Q: The target is a C2H2-type domain-containing protein from Acidobacteriota, or possibly one domain of it: MVGSQDRGERELAEAMRQGMRRRGEQAFGEYFDRHGRSCALGAAYDGMYLLPADPGKARPQQLDRLFECLEGTVRRCPHAGCRKKLALGVIIVHLNDDHRWTREQIVDWLVGPSVADATH

The starting binder is a nanobody, numbered sequentially along its chain: QVQLQESGGGLVQAGGSLKLSCTASGLTSNIAAMGWFRQIARKKREFVASIFLRDGLTNYLDSVKGRFIISRDDAKNTLYLQMNSLKPEDTAVYYCAALELPSTLFDFSANLYWGQGTQVTVSS

This is the structural model for those sequences.
């Protein structure tokens, strides 16, 4: 399922950028901490809240599932010496929490072929 | 499931004020934020304001900042939007929304719940 929807990953990255503008510091091990910080996925969920919603979903009590690409896309971990092949959401958490990548590095990897998939 | 009910919409002259309410039921500990969106006819819903429940951080659309104030009453499970200095451009259906995050970082089932909407009409 690698690279099945560039638009899904681009929207995820854009949401992440928006959330980074709202919360300037990075969190680890949780989406949002009590000090107003966010991890990469927390930034994406914060920023998705800021993106325009689909106009066809005006019905009451409708549930919108966010970012299906997190489970549906598989990529290799881009960290030097770590070549794990995992679902996109798992890699993002792994980069944030284990490799301590900045949220900006993770955004650049999501949309940049030189960072994410050069050896695919 | 999370259920959201908006009220307080109506017709108001430009320069006037309205206060919208959103009564919530079924909230879980996984609700990270609540907020308001609006839909102007034939356009996508646009973000208006949000508040994060754990830290109280608020965010506003630039064009409403300084005129609109989001707040909560936890005892009543009610979210508010105080709208001041209203302009005809603020005419829209206003929706309450709630962001549910998964309980663990490896469960990616994040959801956005919507209310039914309430009409705000600002006459010139």
């Amino acid at each position: 399922m690698v690279g099945s929807q560039d638009r899904g990953e681009r929207e995820l990255a854009e949401a992440m950028r928006q959330g980074m503008r709202r919360r300037g510091e990075q969190a680890f091990g949780e989406y949002f901490d009590r000090h107003g910080r966010s991890c990469a996925l927390g930034a994406a969920y914060d920023g998705m809240y800021l993106l325009p919603a689909d106009p066809g979903k005006a019905r009451p009590q409708q549930l919108d599932r966010l970012f299906e690409c997190l489970e549906g896309t598989v990529r290799r971990c881009p960290h030097a010496g770590c070549r794990k092949k995992l679902a996109l959401g798992v890699i993002i958490v792994h980069l944030n929490d284990d490799h301590r990548w900045t949220r900006e590095q993770i955004v650049d990897w999501l949309v940049g072929p030189s960072v994410a998939d050069a050896t695919h | 499931q999370v259920q959201l009910q908006e009220s307080g919409g109506g017709l108001v002259q430009a320069g006037g004020s309205l206060k919208l309410s959103c009564t919530a039921s079924g909230l879980t500990s996984n609700i990270a934020a609540m907020g308001w969106f609006r839909q102007i006819a034939r356009k996508k819903r646009e973000f208006v304001a949000s508040i994060f429940l754990r830290d109280g951080l608020t965010n506003y659309l630039d064009s409403v900042k300084g005129r609109f104030i989001i707040s909560r009453d936890d005892a009543k499970n009610t979210l508010y939007l105080q709208m001041n200095s209203l302009k005809p451009e603020d005419t829209a259906v206003y929706y309450c929304a709630a962001l549910e995050l998964p309980s663990t970082l490896f469960d990616f089932s994040a959801n956005l719940y919507w209310g039914q909407g309430t009409q705000v009409t600002v006459s010139s």

A: The structures and the effects on binding discussed here are all computational predictions, with nothing measured.

Q: The first step is Leu99Gly in the binder's CDR3, where the leucine rests against target Tyr45. With the starting design as the reference, is the variant a tighter or a looser binder?

A: Much looser, by prediction, so the starting design remains the reference. No reliable bound structure emerges. Glycine removes a hydrophobic side chain and frees the backbone, which may leave the base of CDR3 poorly supported.

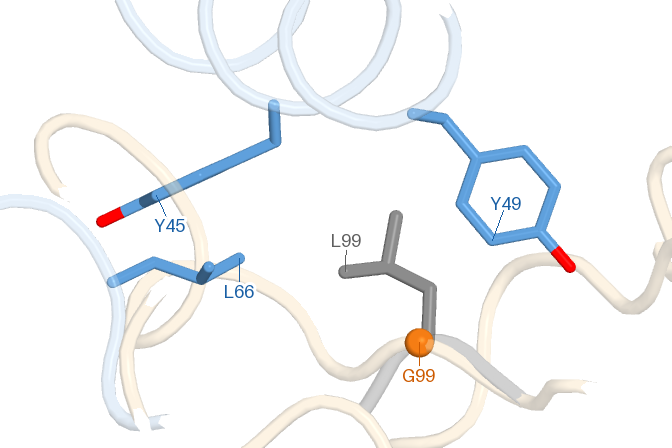
Leu99Gly is laid onto the earlier pose near target Tyr45, Tyr49 and Leu66, with the old side chain gray, the new residue orange and the target blue. In every panel, a dashed line is a polar contact in that particular model; the text counts only contacts that most of the models share.

Q: Phe106, also in CDR3, lies against target Val90 and Val93. What would you expect from Phe106Gly?

A: Stronger binding, probably, and this variant becomes the reference. The glycine only grazes target Glu71, but binder Asp107 gains a salt bridge with target Arg65, and binder Ser109 packs against that arginine. Binder Thr104 and Leu105 give up contacts with the target's Gly29 to Tyr31 stretch. A small, flexible residue may let the loop settle more favorably.

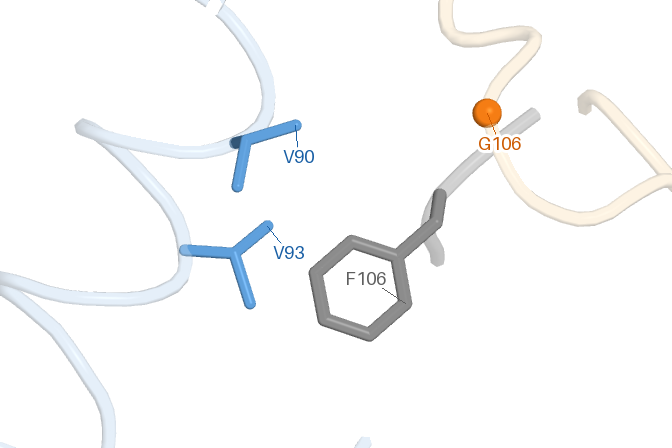
Phe106Gly is shown with target Val90 and Val93.

Q: Binder Phe108 nestles among target Leu41, Leu70, Gly89 and Val90, with backbone hydrogen bonds to Tyr45 and Glu71. Does the Phe108Met variant hold on more tightly?

A: Seemingly not; its predicted grip loosens, so Phe108 stays. Methionine packs only against target Glu71, and binder Leu99 and Pro102 both lose target Tyr45. A slender, flexible chain probably fills this hydrophobic hollow less well than a ring.

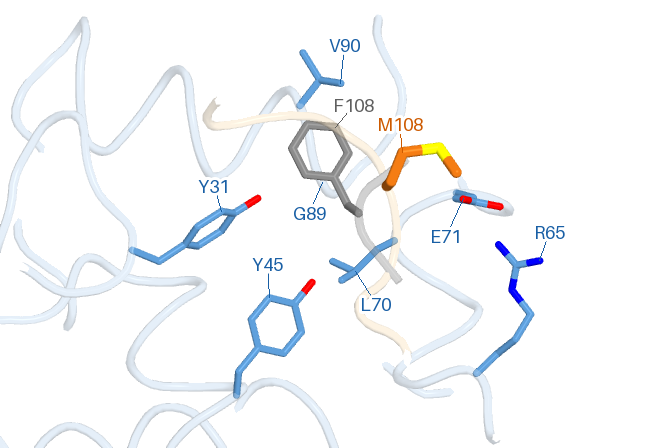
Phe108Met is shown among target residues including Tyr45, Leu70, Glu71, Gly89 and Val90.

Q: In CDR2, Phe52 contacts target Phe32 and Asp46, while Asn59 lies against target Arg22. Is binding diminished in the Phe52Ala/Asn59Tyr variant?

A: Yes, it is predicted to be greatly diminished, and the pair is dropped. The complex cannot be modelled with confidence. Alanine could leave a gap beside target Phe32, and tyrosine could crowd Arg22, but their effects cannot be separated.

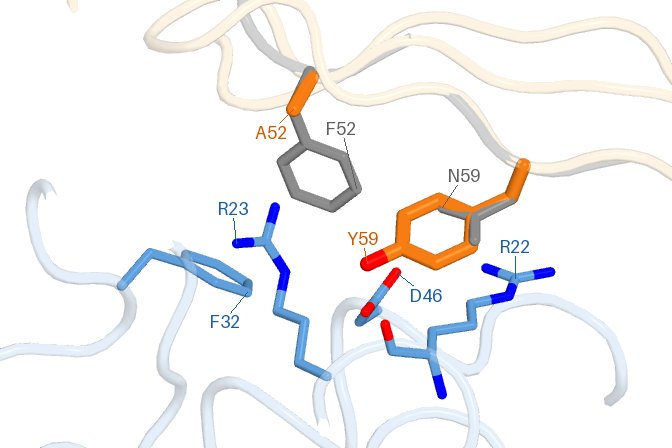
Phe52Ala/Asn59Tyr is laid onto the earlier pose beside target Arg22, Arg23, Phe32 and Asp46.

Q: Consider Pro102Leu in CDR3, where the proline now touches target Tyr45. Does it raise, lower or preserve binding?

A: It lowers predicted binding, so the proline is kept. Leucine makes a backbone hydrogen bond to target Tyr31, but binder Leu99 loses target Tyr45 and Met48, and the salt bridge from binder Asp107 to target Arg65 breaks. Proline's restricted backbone may help shape the loop.

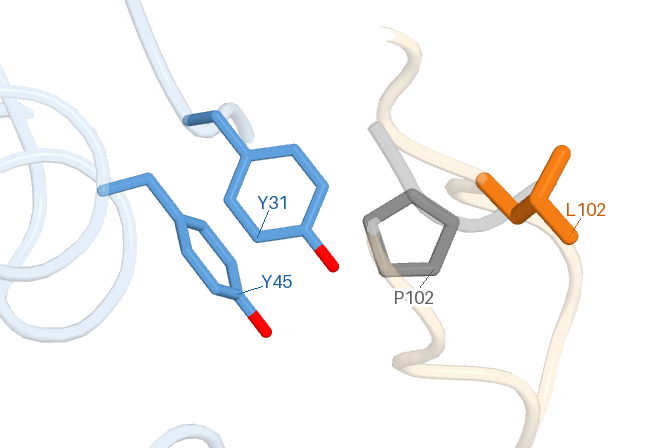
Pro102Leu is shown with target Tyr31 and Tyr45.

Q: Ala110 in CDR3 sits against target Tyr45 and forms a backbone-to-backbone hydrogen bond with target Leu66. Relative to the reference, is Ala110Phe tighter or looser?

A: Far looser in the prediction, and it is not kept. The ring reaches target Tyr45 and Leu63, but the bond to Leu66 is gone and the binder shifts position, parting its framework Phe47 from target Tyr49. The space seems too tight for a ring while the backbones stay paired.

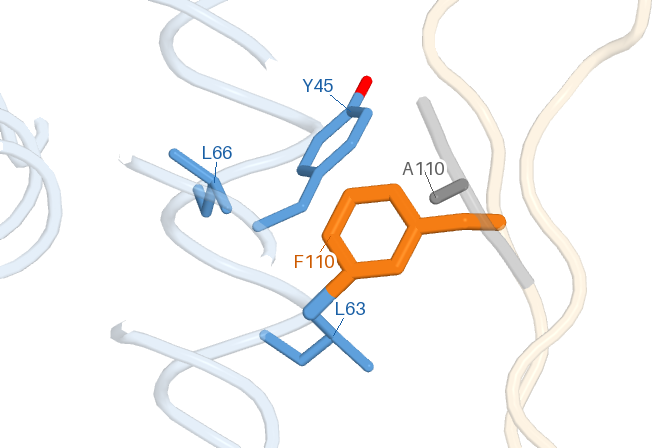
Ala110Phe is shown with target Tyr45, Leu63 and Leu66.

Q: The neighboring binder residue, Asn111, touches target Leu63 and hydrogen-bonds to Arg65. What would you expect if Ala110Phe/Asn111Thr changed both it and the alanine beside target Tyr45 and Leu66?

A: Weaker binding, likely, so the reference stands. Binder Phe110 packs against target Tyr45 and Leu63, and now pairs its backbone with Leu63 instead of Leu66. Threonine meets target Pro60, without the bond to Arg65. The loss is milder than with Ala110Phe alone, perhaps because threonine helps accommodate this altered pairing.

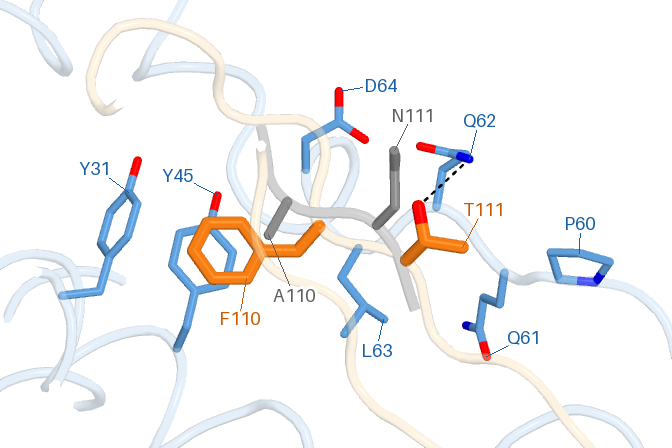
Ala110Phe/Asn111Thr is shown with target Tyr31, Tyr45 and the stretch from Pro60 to Asp64.

Q: Back in CDR2, Asn59Trp replaces the asparagine lying against target Arg22. Does this variant hold the target more tightly?

A: Seemingly not; the predicted grip loosens sharply, with no dependable pose, and Asn59 stays. Aromatic rings can stack on arginine, but there may be too little room here. That would also fit the earlier variant containing Asn59Tyr.

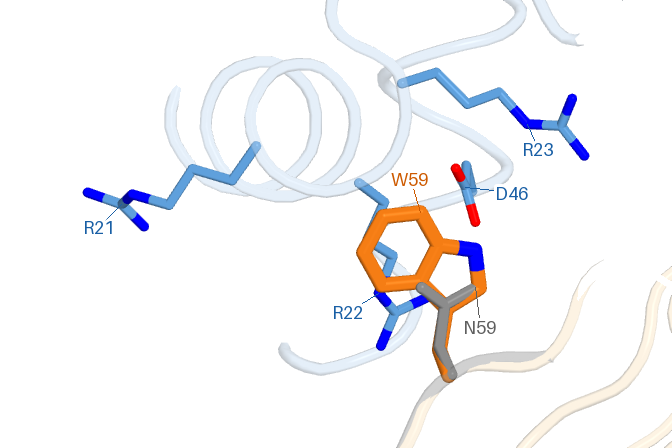
Asn59Trp is laid onto the earlier pose near target Arg21, Arg22, Arg23 and Asp46.

Q: Ala110Pro/Asn111Pro replaces the binder alanine that meets target Tyr45 and Leu66, and the asparagine that meets Leu63 and Arg65. Is binding diminished?

A: Yes, severely by prediction, and neither substitution is carried forward. No convincing complex forms in the model. Consecutive prolines constrain the chain and lack backbone NH groups, which probably suits a segment running along a target strand poorly.

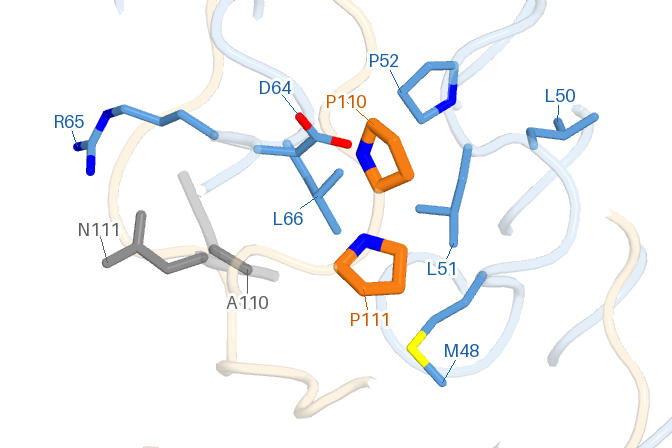
Ala110Pro/Asn111Pro is laid onto the earlier pose near target residues including Met48, Asp64, Arg65 and Leu66.

Q: Consider Leu112Pro. This CDR3 leucine packs against target Met48 and Leu66, and its backbone hydrogen-bonds to that of Asp64. Does the substitution raise, lower or preserve binding?

A: It lowers predicted binding steeply, so Leu112 stays. The binder's placement becomes uncertain. Proline would probably disturb the backbone pairing while also covering less of the hydrophobic patch.

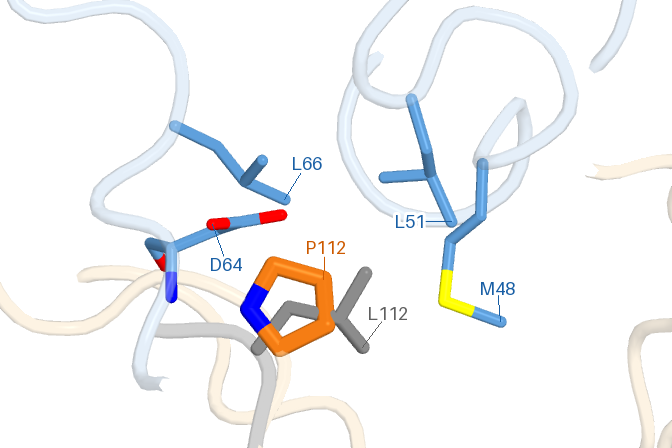
Leu112Pro is laid onto the earlier pose beside target Met48, Leu51, Asp64 and Leu66.

Q: Ser50Gly/Leu112Gly changes that same leucine, with its contacts to target Met48, Asp64 and Leu66, and a CDR2 serine that just brushes target Arg22. Is the variant tighter or looser than the reference?

A: Much looser, as modelled, and it is set aside. Again there is no trustworthy pose. Losing leucine's hydrophobic packing would explain both this result and Leu112Pro, although Ser50Gly may contribute.

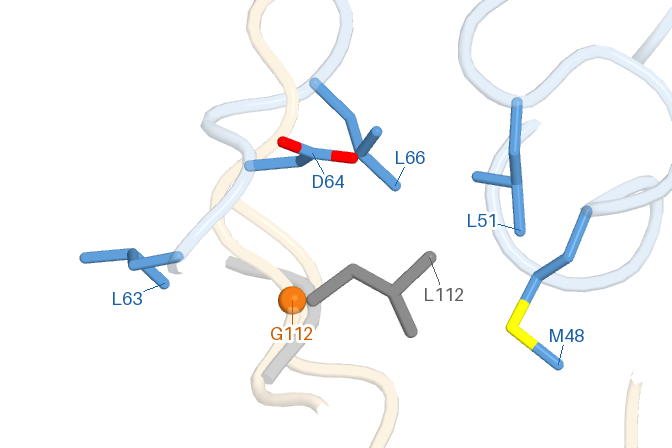
Leu112Gly is laid onto the earlier pose beside target Met48, Leu51, Leu63, Asp64 and Leu66.

Q: Arg54 in CDR2 sits near the similarly charged target Arg34. Asp107 in CDR3 forms a salt bridge with target Arg65 but is also close to the negative Glu71. What would you expect from Arg54Ile/Asp107Leu?

A: Stronger binding, probably, and this becomes the reference, with Gly106 retained. Isoleucine packs along target Phe32, Asp33 and Arg34, while leucine only skims Glu71 and Val90. Binder Pro102 gains a backbone hydrogen bond to target Tyr31, and binder Leu105 regains Gly29 and Glu30, though binder Leu99 and Pro102 leave target Tyr45. Relief of charge repulsion and the new packing may outweigh the lost salt bridge, but neither substitution can be credited alone.

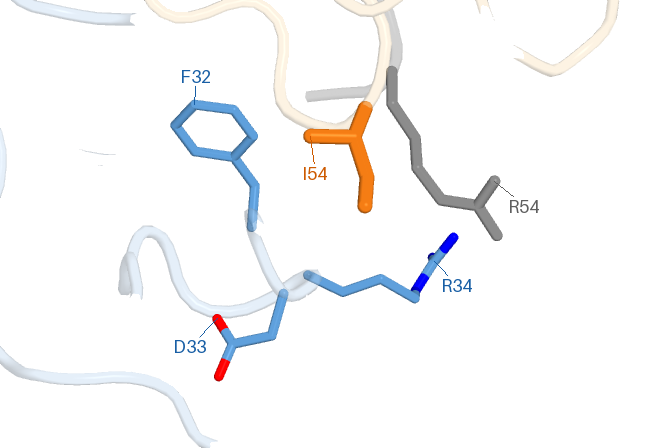
Arg54Ile is shown with target Phe32, Asp33 and Arg34.

Q: Binder Pro102 now has that backbone hydrogen bond to target Tyr31. Does the Pro102Thr variant hold on more tightly?

A: Seemingly not; its computed grip is far weaker, and proline stays. Threonine keeps the hydrogen bond, but binder Leu105 loses target Gly29, Glu30 and Tyr31. This suggests that proline matters by positioning the residues that follow it.

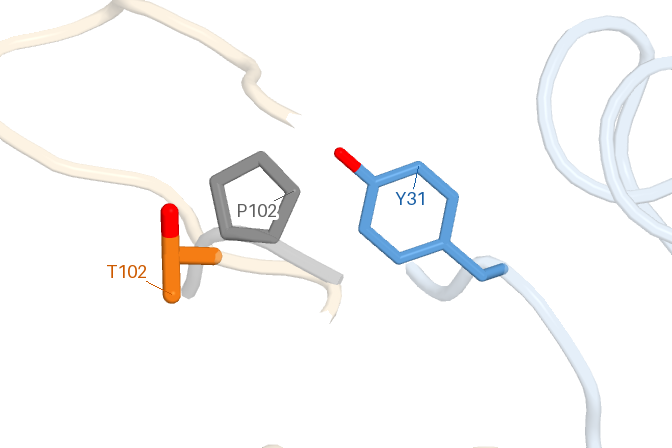
Pro102Thr is shown with target Tyr31.

Q: Pro102Leu is applied to the current reference, again replacing the proline bonded to target Tyr31. Is binding diminished?

A: Yes, the predicted drop is large, and the reference is unchanged. Leucine hardly reaches target Tyr31, and binder Ser109 loses its backbone hydrogen bond to target Glu71. Together with the earlier substitutions here, that points to a role for proline in holding the loop's shape.

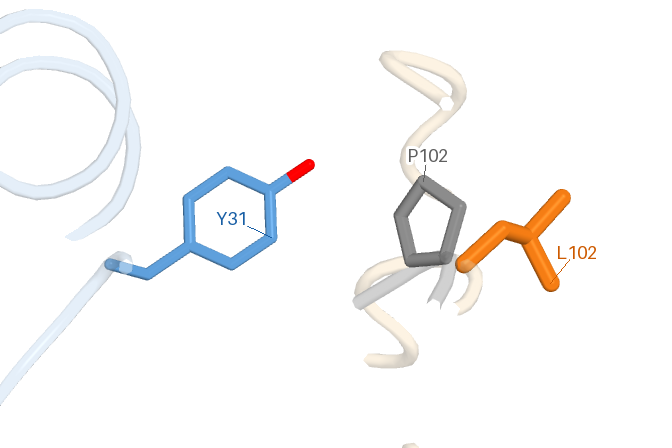
Pro102Leu is shown beside target Tyr31.

Q: Consider Gly106Arg/Ala110Pro. The binder's glycine lightly touches target Tyr31, Leu41, Gly89, Val90 and Val93. Its alanine packs against target Tyr45 and makes backbone hydrogen bonds to Tyr45 and Leu66. Does the pair raise, lower or preserve binding?

A: It lowers predicted binding greatly and is not kept. Arginine merely grazes target Glu71. Proline packs against target Tyr45 and Met48 and keeps the bond to Leu66, but loses the one to Tyr45. Binder Pro102 loses its bond to target Tyr31, and binder Leu105 leaves Gly29 and Glu30. Either added bulk at 106 or a stiffer backbone at 110 could be responsible.

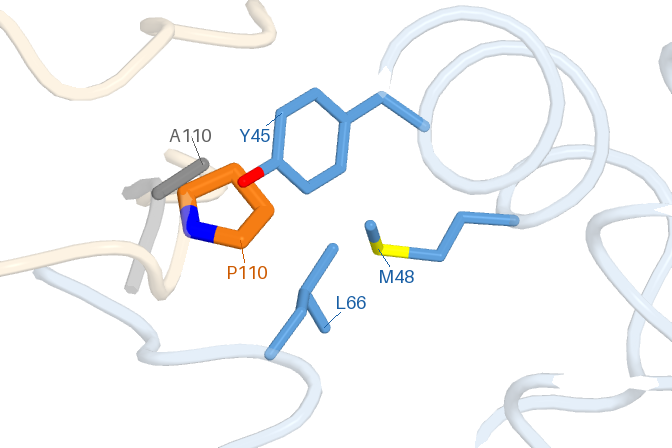
Ala110Pro is shown with target Tyr45, Met48 and Leu66.

Q: In CDR2, Ile54 lies along target Phe32, Asp33 and Arg34, and Asp55 forms a salt bridge with target Arg23. Is Ile54Tyr/Asp55Ala a tighter or a looser binder?

A: Far looser, by prediction, so the reference stands. The binder shifts, neither new residue keeps a consistent target contact, and binder Pro102 loses its bond to target Tyr31. The missing salt bridge, an ill-fitting tyrosine or both may be the cause.

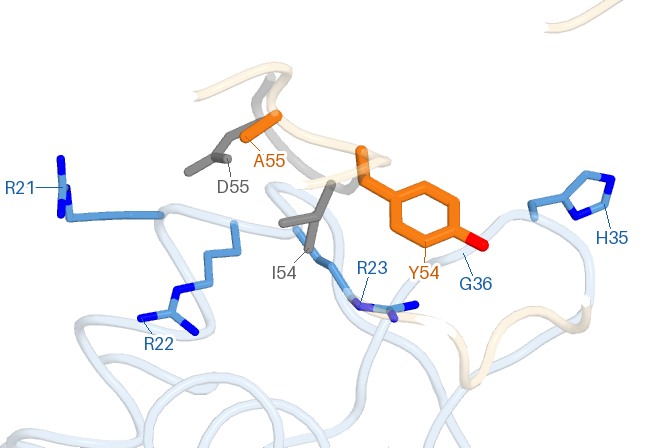
Ile54Tyr/Asp55Ala is shown with the old binder laid onto the new pose, near target Arg21, Arg22, Arg23, His35 and Gly36.

Q: Which design is best overall?

A: The one carrying Arg54Ile/Phe106Gly/Asp107Leu. It is predicted to bind far better than the starting design, with a confidently modelled interface.

Its sequence is: QVQLQESGGGLVQAGGSLKLSCTASGLTSNIAAMGWFRQIARKKREFVASIFLIDGLTNYLDSVKGRFIISRDDAKNTLYLQMNSLKPEDTAVYYCAALELPSTLGLFSANLYWGQGTQVTVSS

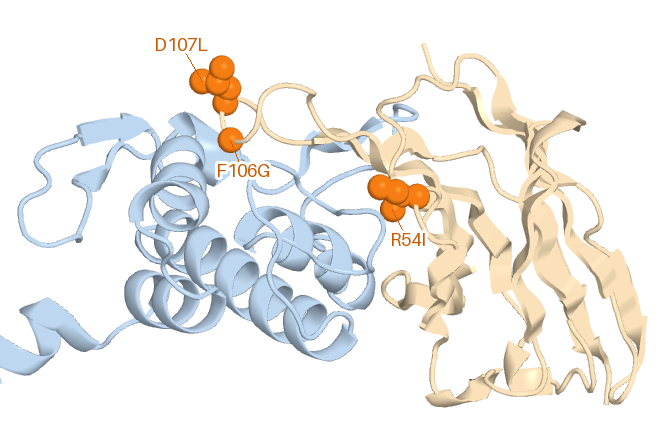
The whole final complex is shown with the target pale blue, the binder pale orange and the side chains that differ from the start as orange spheres.

Q: What does this target want from a binder?

A: The predictions favor a CDR3 that runs along the target's Leu63 to Leu66 strand, pairing backbone with backbone. On the binder, that means a small alanine at 110, asparagine at 111 to reach target Arg65, and leucine at 112 against target Met48 and Leu66. The loop also fares best with Leu99, a rigid Pro102, a flexible Gly106 and an aromatic Phe108, with its Leu101 and Leu105 lying against target Tyr31.

In CDR2, the favored design keeps Phe52 against target Phe32, an acidic Asp55 opposite target Arg23, and a compact Asn59 beside target Arg22. Framework Phe37 and Phe47 cover target Tyr49. Uncharged, hydrophobic residues at binder positions 54 and 107 are favored as a pair, where the original residues sat near like charges on the target.

The predictions argue against large rings at binder positions 59 and 110, against replacing Pro102 or stripping away Leu99, and against putting proline into the segment from 110 to 112.